User: The binder covers a helix and the neighbouring strands of an HTH MarR-type domain-containing protein from Alphaproteobacteria. What does that surface offer?

Target: MSTSEKHTIILDDFIPYRLAILAKAVGTSLSKTYESQVGITNQQWRTLFSIARKANCSASYVVTHAALDKVQVSRALTGLIDIGLVVRKYDNLDRRNSVLNLTVEGWKTYREIALKAEKFEKKLLESLNQEETQFLNIIVNKLMIRTQELEILAKK

Starting binder: SKRELFSREKLEKYLKNRKEFQERLRREFPDDPIAQGFANIAGILTDEEFKKEYEAFIDYVEEIEQ

Co-folded model of the target and the binder:
């Protein structure tokens, strides 16, 4: 029995690993559509996108929905505020609480990148037929829900 | 036209009456996220922030009406 061949085959067929590799490859390719041309980073874009989803949102909301840690969000926010794409206002009673909104330029930048992202997605999915795309959406949704369930079960 | 409603000359009027400005944005651009976004923050901006955003908005209106 070849332990090296079995171990390699198991890793190559391990769905969580394959998903991580695919996500990194897709994310890198997507970032190339906007980073040099628009002048913001992937972390800044994900932060901008999260704020566009919810007016008057908190930094905590961004941490959750951008899949970034607190340090990454803080740095992205500082950069976005410095270049005038985000405005932040603090709660008068508790400085730890702040609300975030896009500026006019922030919304224009969001729209520009969103258009590039939609075009990229269309090209990415060209290798799939309609049925494959439908199943992909179903599978992604099921795995997201199941992962959340497993997280809850692990806490018990 | 929306260029006439949102001109440089109207900056000081809207700066002094931000509620009127917000209502006008919501009425004139009911489905435009850029205009709605400005309406949402117009009341909480400092005077300098508002002037800067208004200048950016004038440029935006000019772009979409060409």

Advisor: The target's helix presents nonpolar V104 and W107 among charged E105, K108 and R111, while its strands contribute V87, K89 and N101. The binder meets them with its third and fourth helices. Every structure and binding outcome here is computed, not measured.

User: The first variant changes I to F at position 41, I to L at position 44 and E to L at position 53. The old residues touch the target's V87 and N101, K89, and T103 and V104, respectively. Does this reduce affinity?

Advisor: Yes, predicted affinity falls sharply, and no reliable binding arrangement emerges. Crowding by F41 or loss of E53's hydrogen bond to the target's V104 backbone could contribute, but the replacements cannot be judged separately.

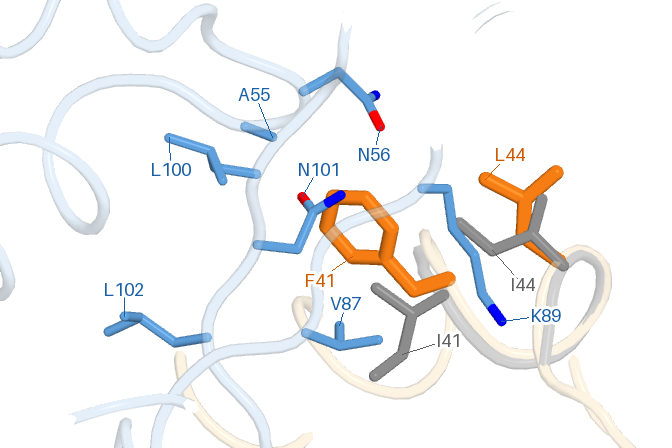
I to F at position 41 and I to L at position 44, overlaid on the earlier pose near target V87, K89 and N101, with old side chains gray, new ones orange and target residues blue. Each close-up shows one of several predicted models, with close polar atoms joined by dashes; the discussion ignores those that don't recur across predictions.

User: Binder I44 rests against target K89. Predict the outcome of I to M at position 44 on complex formation.

Advisor: Complex formation is predicted to be favoured, making this the current lead. M44 keeps the contact, and binder Y60 gains a hydrogen bond to target R111. Flexible, unbranched methionine may fit better along the lysine's hydrocarbon stem.

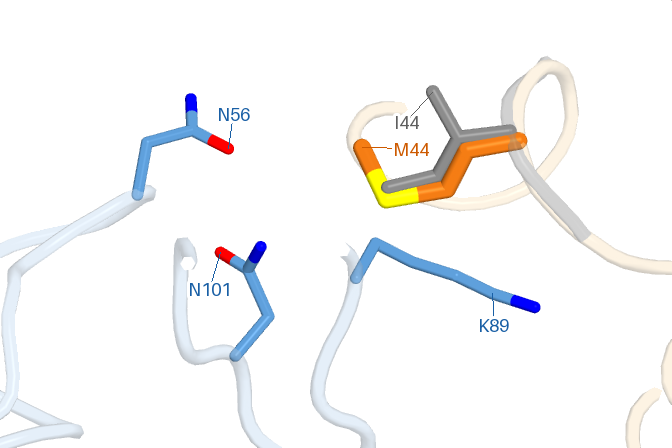
I to M at position 44, beside target N56, K89 and N101.

User: Binder P33, in the third helix, touches target W107. What does P to W at position 33 do to affinity?

Advisor: It lowers predicted affinity. The binder adopts a different pose, with W33 against the target's F49, A114 and A117 and its backbone hydrogen bonded to target Y110. The large ring may not fit the original arrangement.

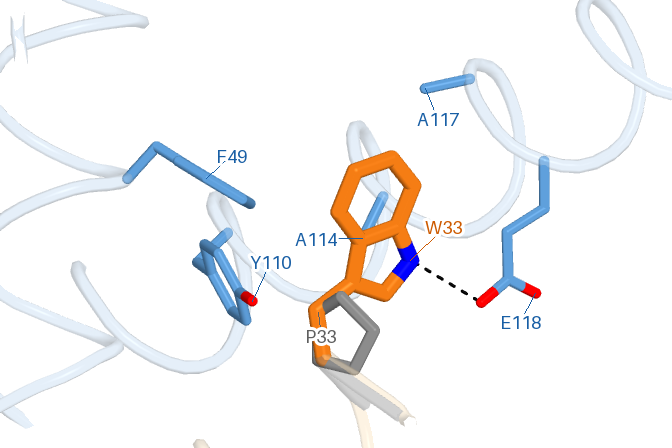
P to W at position 33, with the old binder overlaid on the new pose near target F49, Y110, A114 and A117.

User: Binder L45, in a loop, only grazes target V87. With L to F at position 45, is the variant stronger or weaker than the current lead?

Advisor: Weaker, by prediction. F45 packs against V87, and binder I34 and M44 reach target V104 and V99. However, binder I34, F38 and A56 lose target K108, V104 and E105, respectively. The ring seems to gain its contact by disturbing the fit elsewhere.

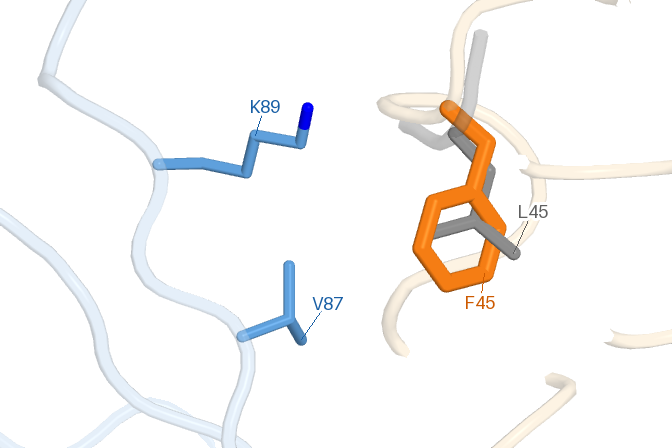
L to F at position 45, beside target V87 and K89.

User: Binder A56, in the fourth helix, lies against target V104 and E105. Does A to E at position 56 reduce affinity?

Advisor: Yes, the predicted drop is large, with no dependable pose. A longer, negative side chain beside the target's E105 plausibly brings repulsion.

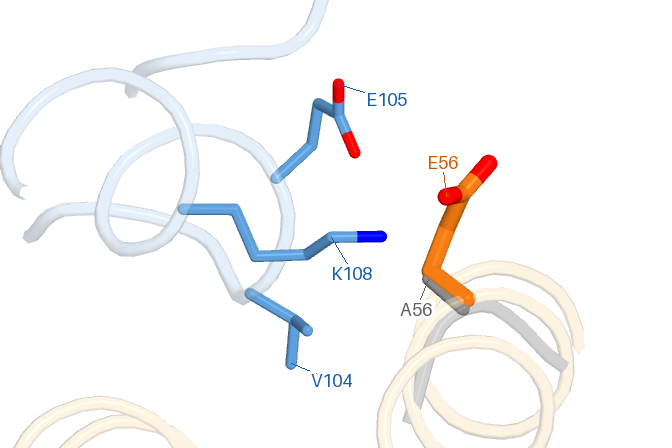
A to E at position 56, near target V104, E105 and K108.

User: Binder E53 touches target T103 and hydrogen bonds to the V104 backbone. How should E to Y at position 53 affect complex formation?

Advisor: It is predicted to be strongly disfavoured, and the binder's placement becomes uncertain. An aromatic ring is probably too bulky for this close approach to the target's backbone.

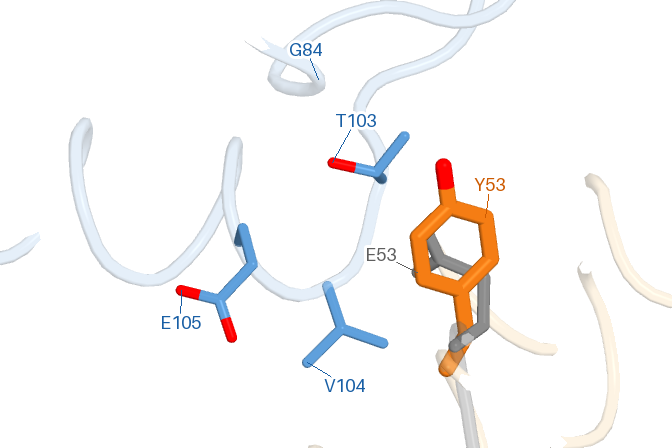
E to Y at position 53, near target T103, V104 and E105.

User: Consider M to Y at position 44, E to D at position 49 and Y to I at position 60. Binder M44 packs on target K89, E49 forms a salt bridge with it, and Y60 contacts target K108 and R111. What happens to affinity?

Advisor: Predicted affinity falls. Y44 touches the target's V87 and K89 and hydrogen bonds to N101, but D49 loses the salt bridge and I60 keeps only K108. Binder I34 also trades target K108 for V104. Aspartate may be too short to reach K89, though no single replacement can be blamed.

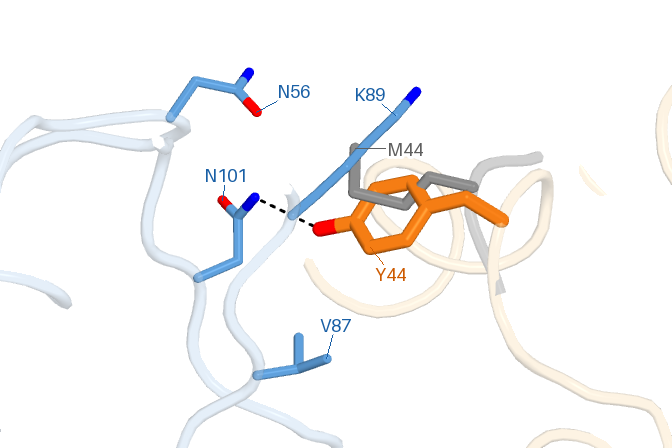
M to Y at position 44, beside target V87, K89 and N101.

User: Binder T46, in a loop, just brushes target K89. Does T to L at position 46 give a stronger or weaker binder?

Advisor: A much weaker one is predicted, without a trustworthy pose. So faint a contact does not explain this, although threonine may help shape the binder's loop.

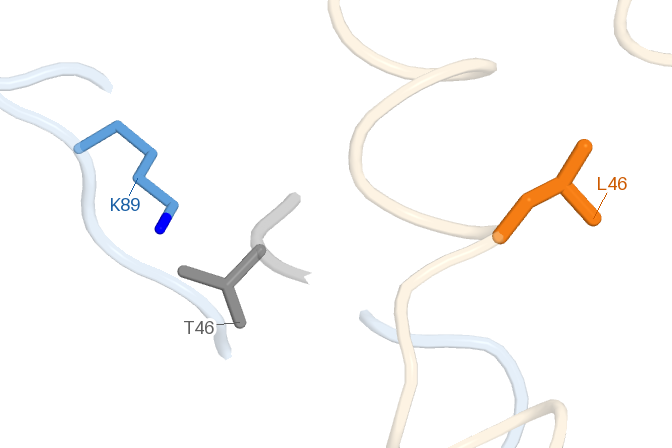
T to L at position 46, overlaid on the earlier pose near target K89.

User: Back to binder P33, against target W107. Does P to D at position 33 reduce affinity?

Advisor: No, predicted affinity rises, and this becomes the current lead, retaining M44. D33 still touches W107, and both it and binder D32 form salt bridges with target R111, while binder A56 loses target E105. A compact acid seems to complement the arginine without the bulk of tryptophan.

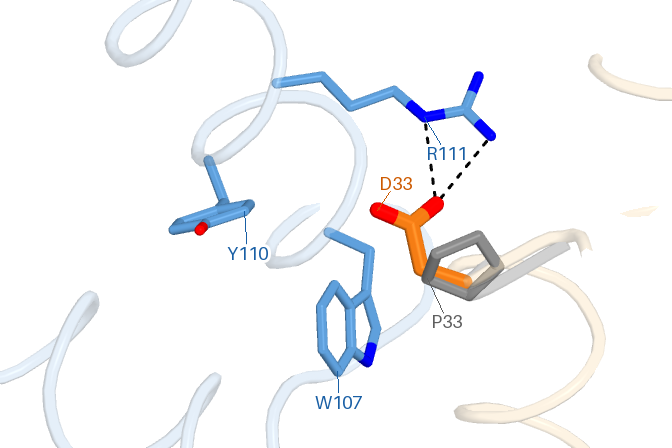
P to D at position 33, beside target W107, Y110 and R111.

User: Binder A56 now touches only target V104. Predict the effect of A to N at position 56 on complex formation.

Advisor: It is predicted to be essentially unaffected, so the current lead stays. The asparagine touches the target's V104 and E105. It is shorter than glutamate and uncharged, which may explain why it is tolerated.

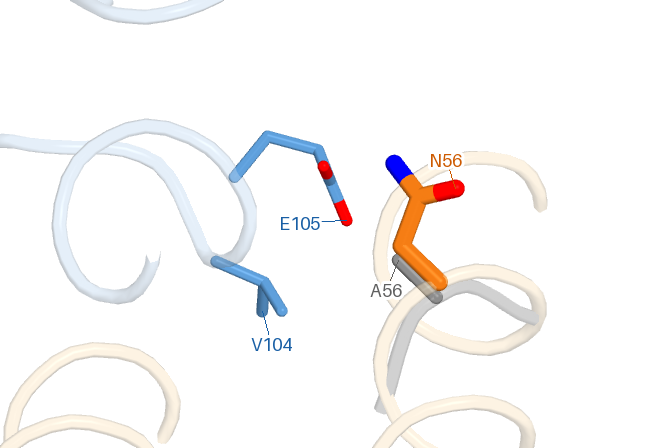
A to N at position 56, beside target V104 and E105.

User: Take S to N at position 1, E to N at position 53 and A to N at position 56. Binder S1 has no lasting target contact, E53 touches target T103 and bonds to the V104 backbone, and A56 touches V104. What does this do to affinity?

Advisor: It raises predicted affinity, and all three enter the current lead. Binder N53 keeps the backbone hydrogen bond, N53 and N56 both pack on V104, and N1 remains out of contact. Binder L45, F57 and Y60 pick up packing on target V87, V104 and R111, respectively. A shorter, neutral side chain at 53 may sit better near target E105, but that replacement is not tested alone.

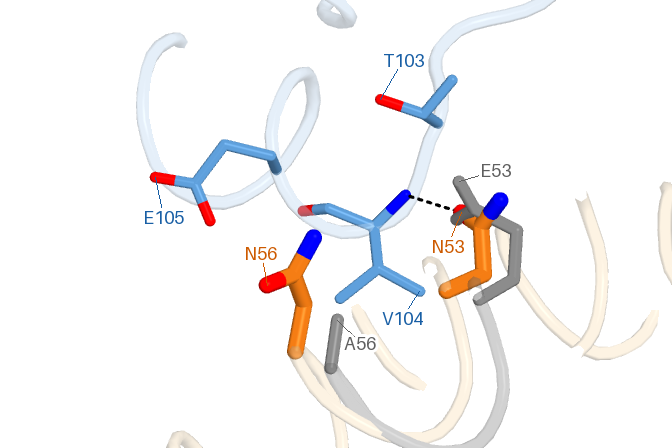
E to N at position 53 and A to N at position 56, beside target T103, V104 and E105.

User: Binder N53 packs on target V104 and bonds to its backbone. Is the variant with N to F at position 53 stronger or weaker?

Advisor: Far weaker in the prediction, with no convincing pose. Phenylalanine's side chain cannot make that hydrogen bond. Together with the tyrosine result, this suggests the site needs a slim polar group.

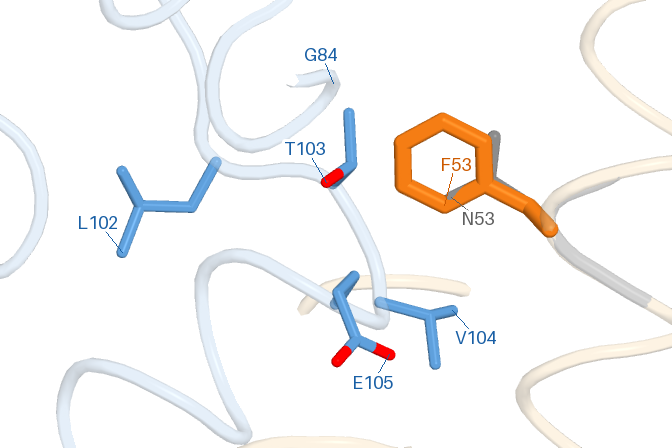
N to F at position 53, overlaid on the earlier pose near target T103, V104 and E105.

User: Next come G to D at position 37, I to V at position 41 and Y to K at position 60. Binder G37 grazes target W107, I41 touches target N101, and Y60 packs on target K108 and R111, hydrogen bonding to the latter. Do these reduce affinity?

Advisor: Yes, predicted affinity drops steeply, and no pose is well supported. D37 may crowd W107, V41 may pack less fully, and K60 may repel the basic residues, but their effects are entangled.

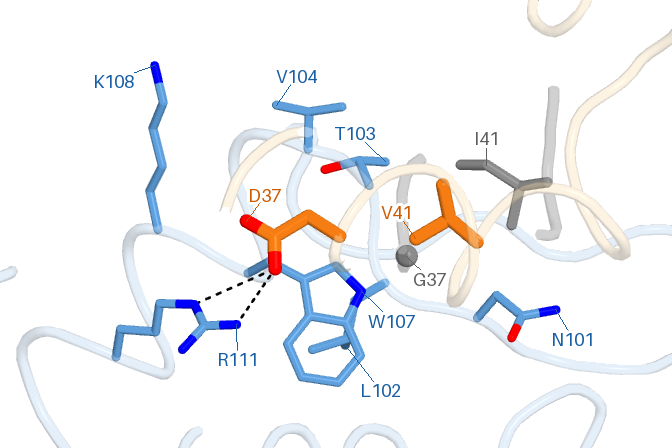
I to V at position 41 and G to D at position 37, near target N101, V104 and W107.

User: Binder E49 forms a salt bridge with target K89. What do you expect of E to K at position 49 for complex formation?

Advisor: It is predicted to be heavily disfavoured. K49 makes no lasting target contact, although binder I41 regains target V87. Swapping attraction for like charges is the likely cause.

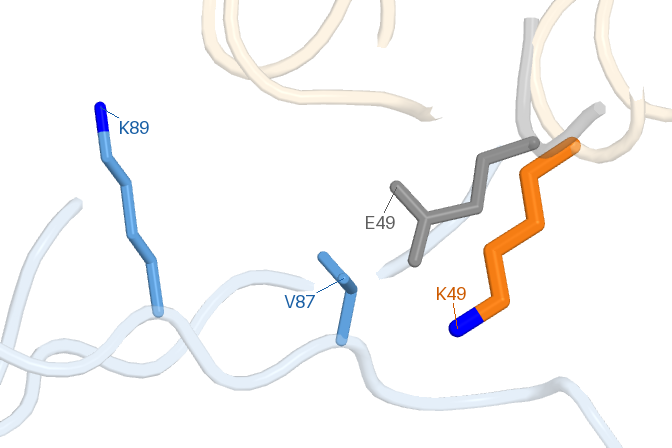
E to K at position 49, near target V87 and K89.

User: Consider D to G at position 32, L to I at position 45 and E to R at position 63. Binder D32 and E63 form salt bridges with target R111 and K108, respectively, and L45 packs on target V87. What happens to affinity?

Advisor: Predicted affinity falls greatly. I45 still touches V87, but neither G32 nor R63 holds a target contact. Losing both salt bridges is a plausible reason, though none of these replacements is isolated.

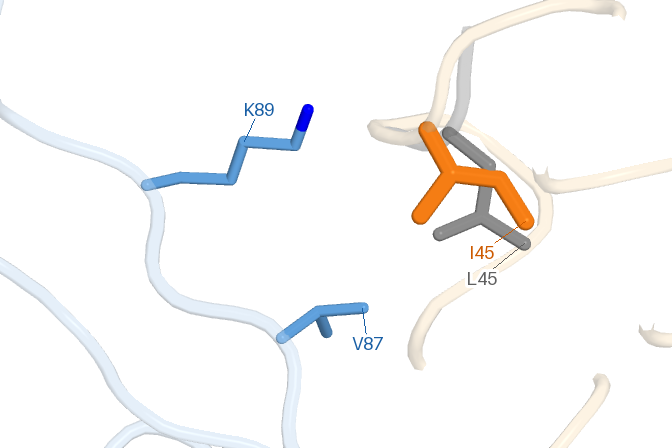
L to I at position 45, beside target V87 and K89.

User: Binder G37, in the third helix, scarcely meets target W107. Is the variant with G to K at position 37 stronger or weaker?

Advisor: Much weaker, as modelled. K37 packs on W107 and binder E49 reaches target V87, but binder D32 loses its salt bridge to target R111, D33 leaves W107, and Y60 stops packing on R111. Glycine may leave room for the two helices to approach closely.

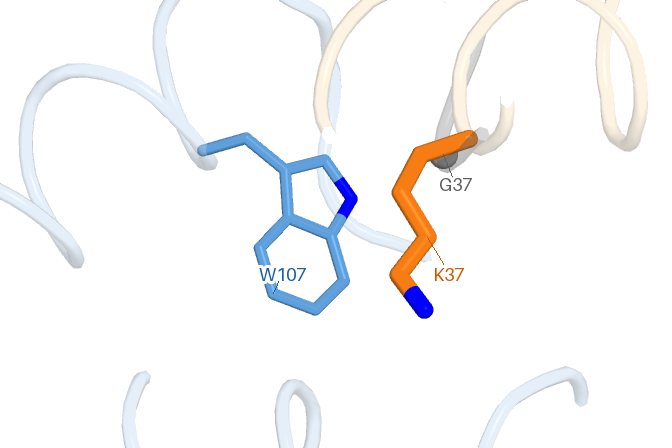
G to K at position 37, beside target W107.

User: Binder Y60 lies against target K108 and R111 and hydrogen bonds to R111. Does Y to W at position 60 reduce affinity?

Advisor: No, predicted affinity holds about steady, and the current lead keeps Y60. W60 touches only K108, so the R111 contacts appear dispensable here, at least with another aromatic ring in place.

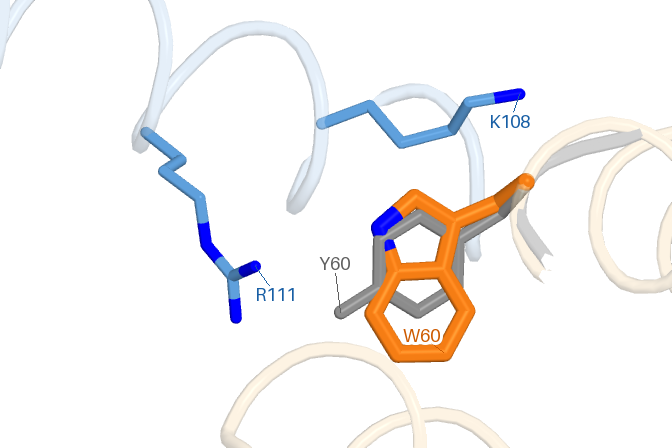
Y to W at position 60, near target K108 and R111.

User: Which design comes out best, and what does this target want?

Advisor: The best carries N1, D33, M44, N53 and N56. It is predicted to bind far better than the starting design, with a confidently modelled interface.

Final binder: NKRELFSREKLEKYLKNRKEFQERLRREFPDDDIAQGFANIAGMLTDEEFKKNYENFIDYVEEIEQ

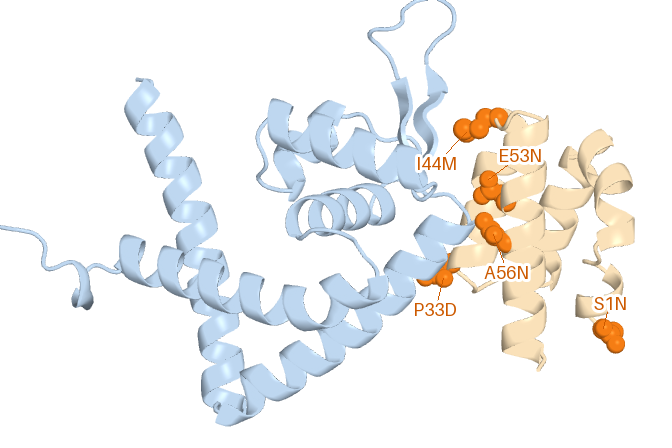
The whole final complex, with the target pale blue, the binder pale orange and side chains that differ from the start as orange spheres.

The predictions favour binder acids facing the target's basic residues: D32 and D33 at R111, E49 at K89 and E63 at K108. Between them lies mostly nonpolar packing, with binder I34 on target W107, K108 and R111, F38 and F57 on V104, I41 on N101, M44 on K89 and L45 on V87, though not all are tested individually.

On the binder, they also favour a slim polar residue at 53 to bond to the target's V104 backbone, a small neutral one at 56, glycine at 37, threonine at 46 and an aromatic ring at 60. They argue against bulky rings at 33, 45 and 53, lysine at 37 or 49, and glutamate at 56. An added contact is worth little if it disrupts those around it.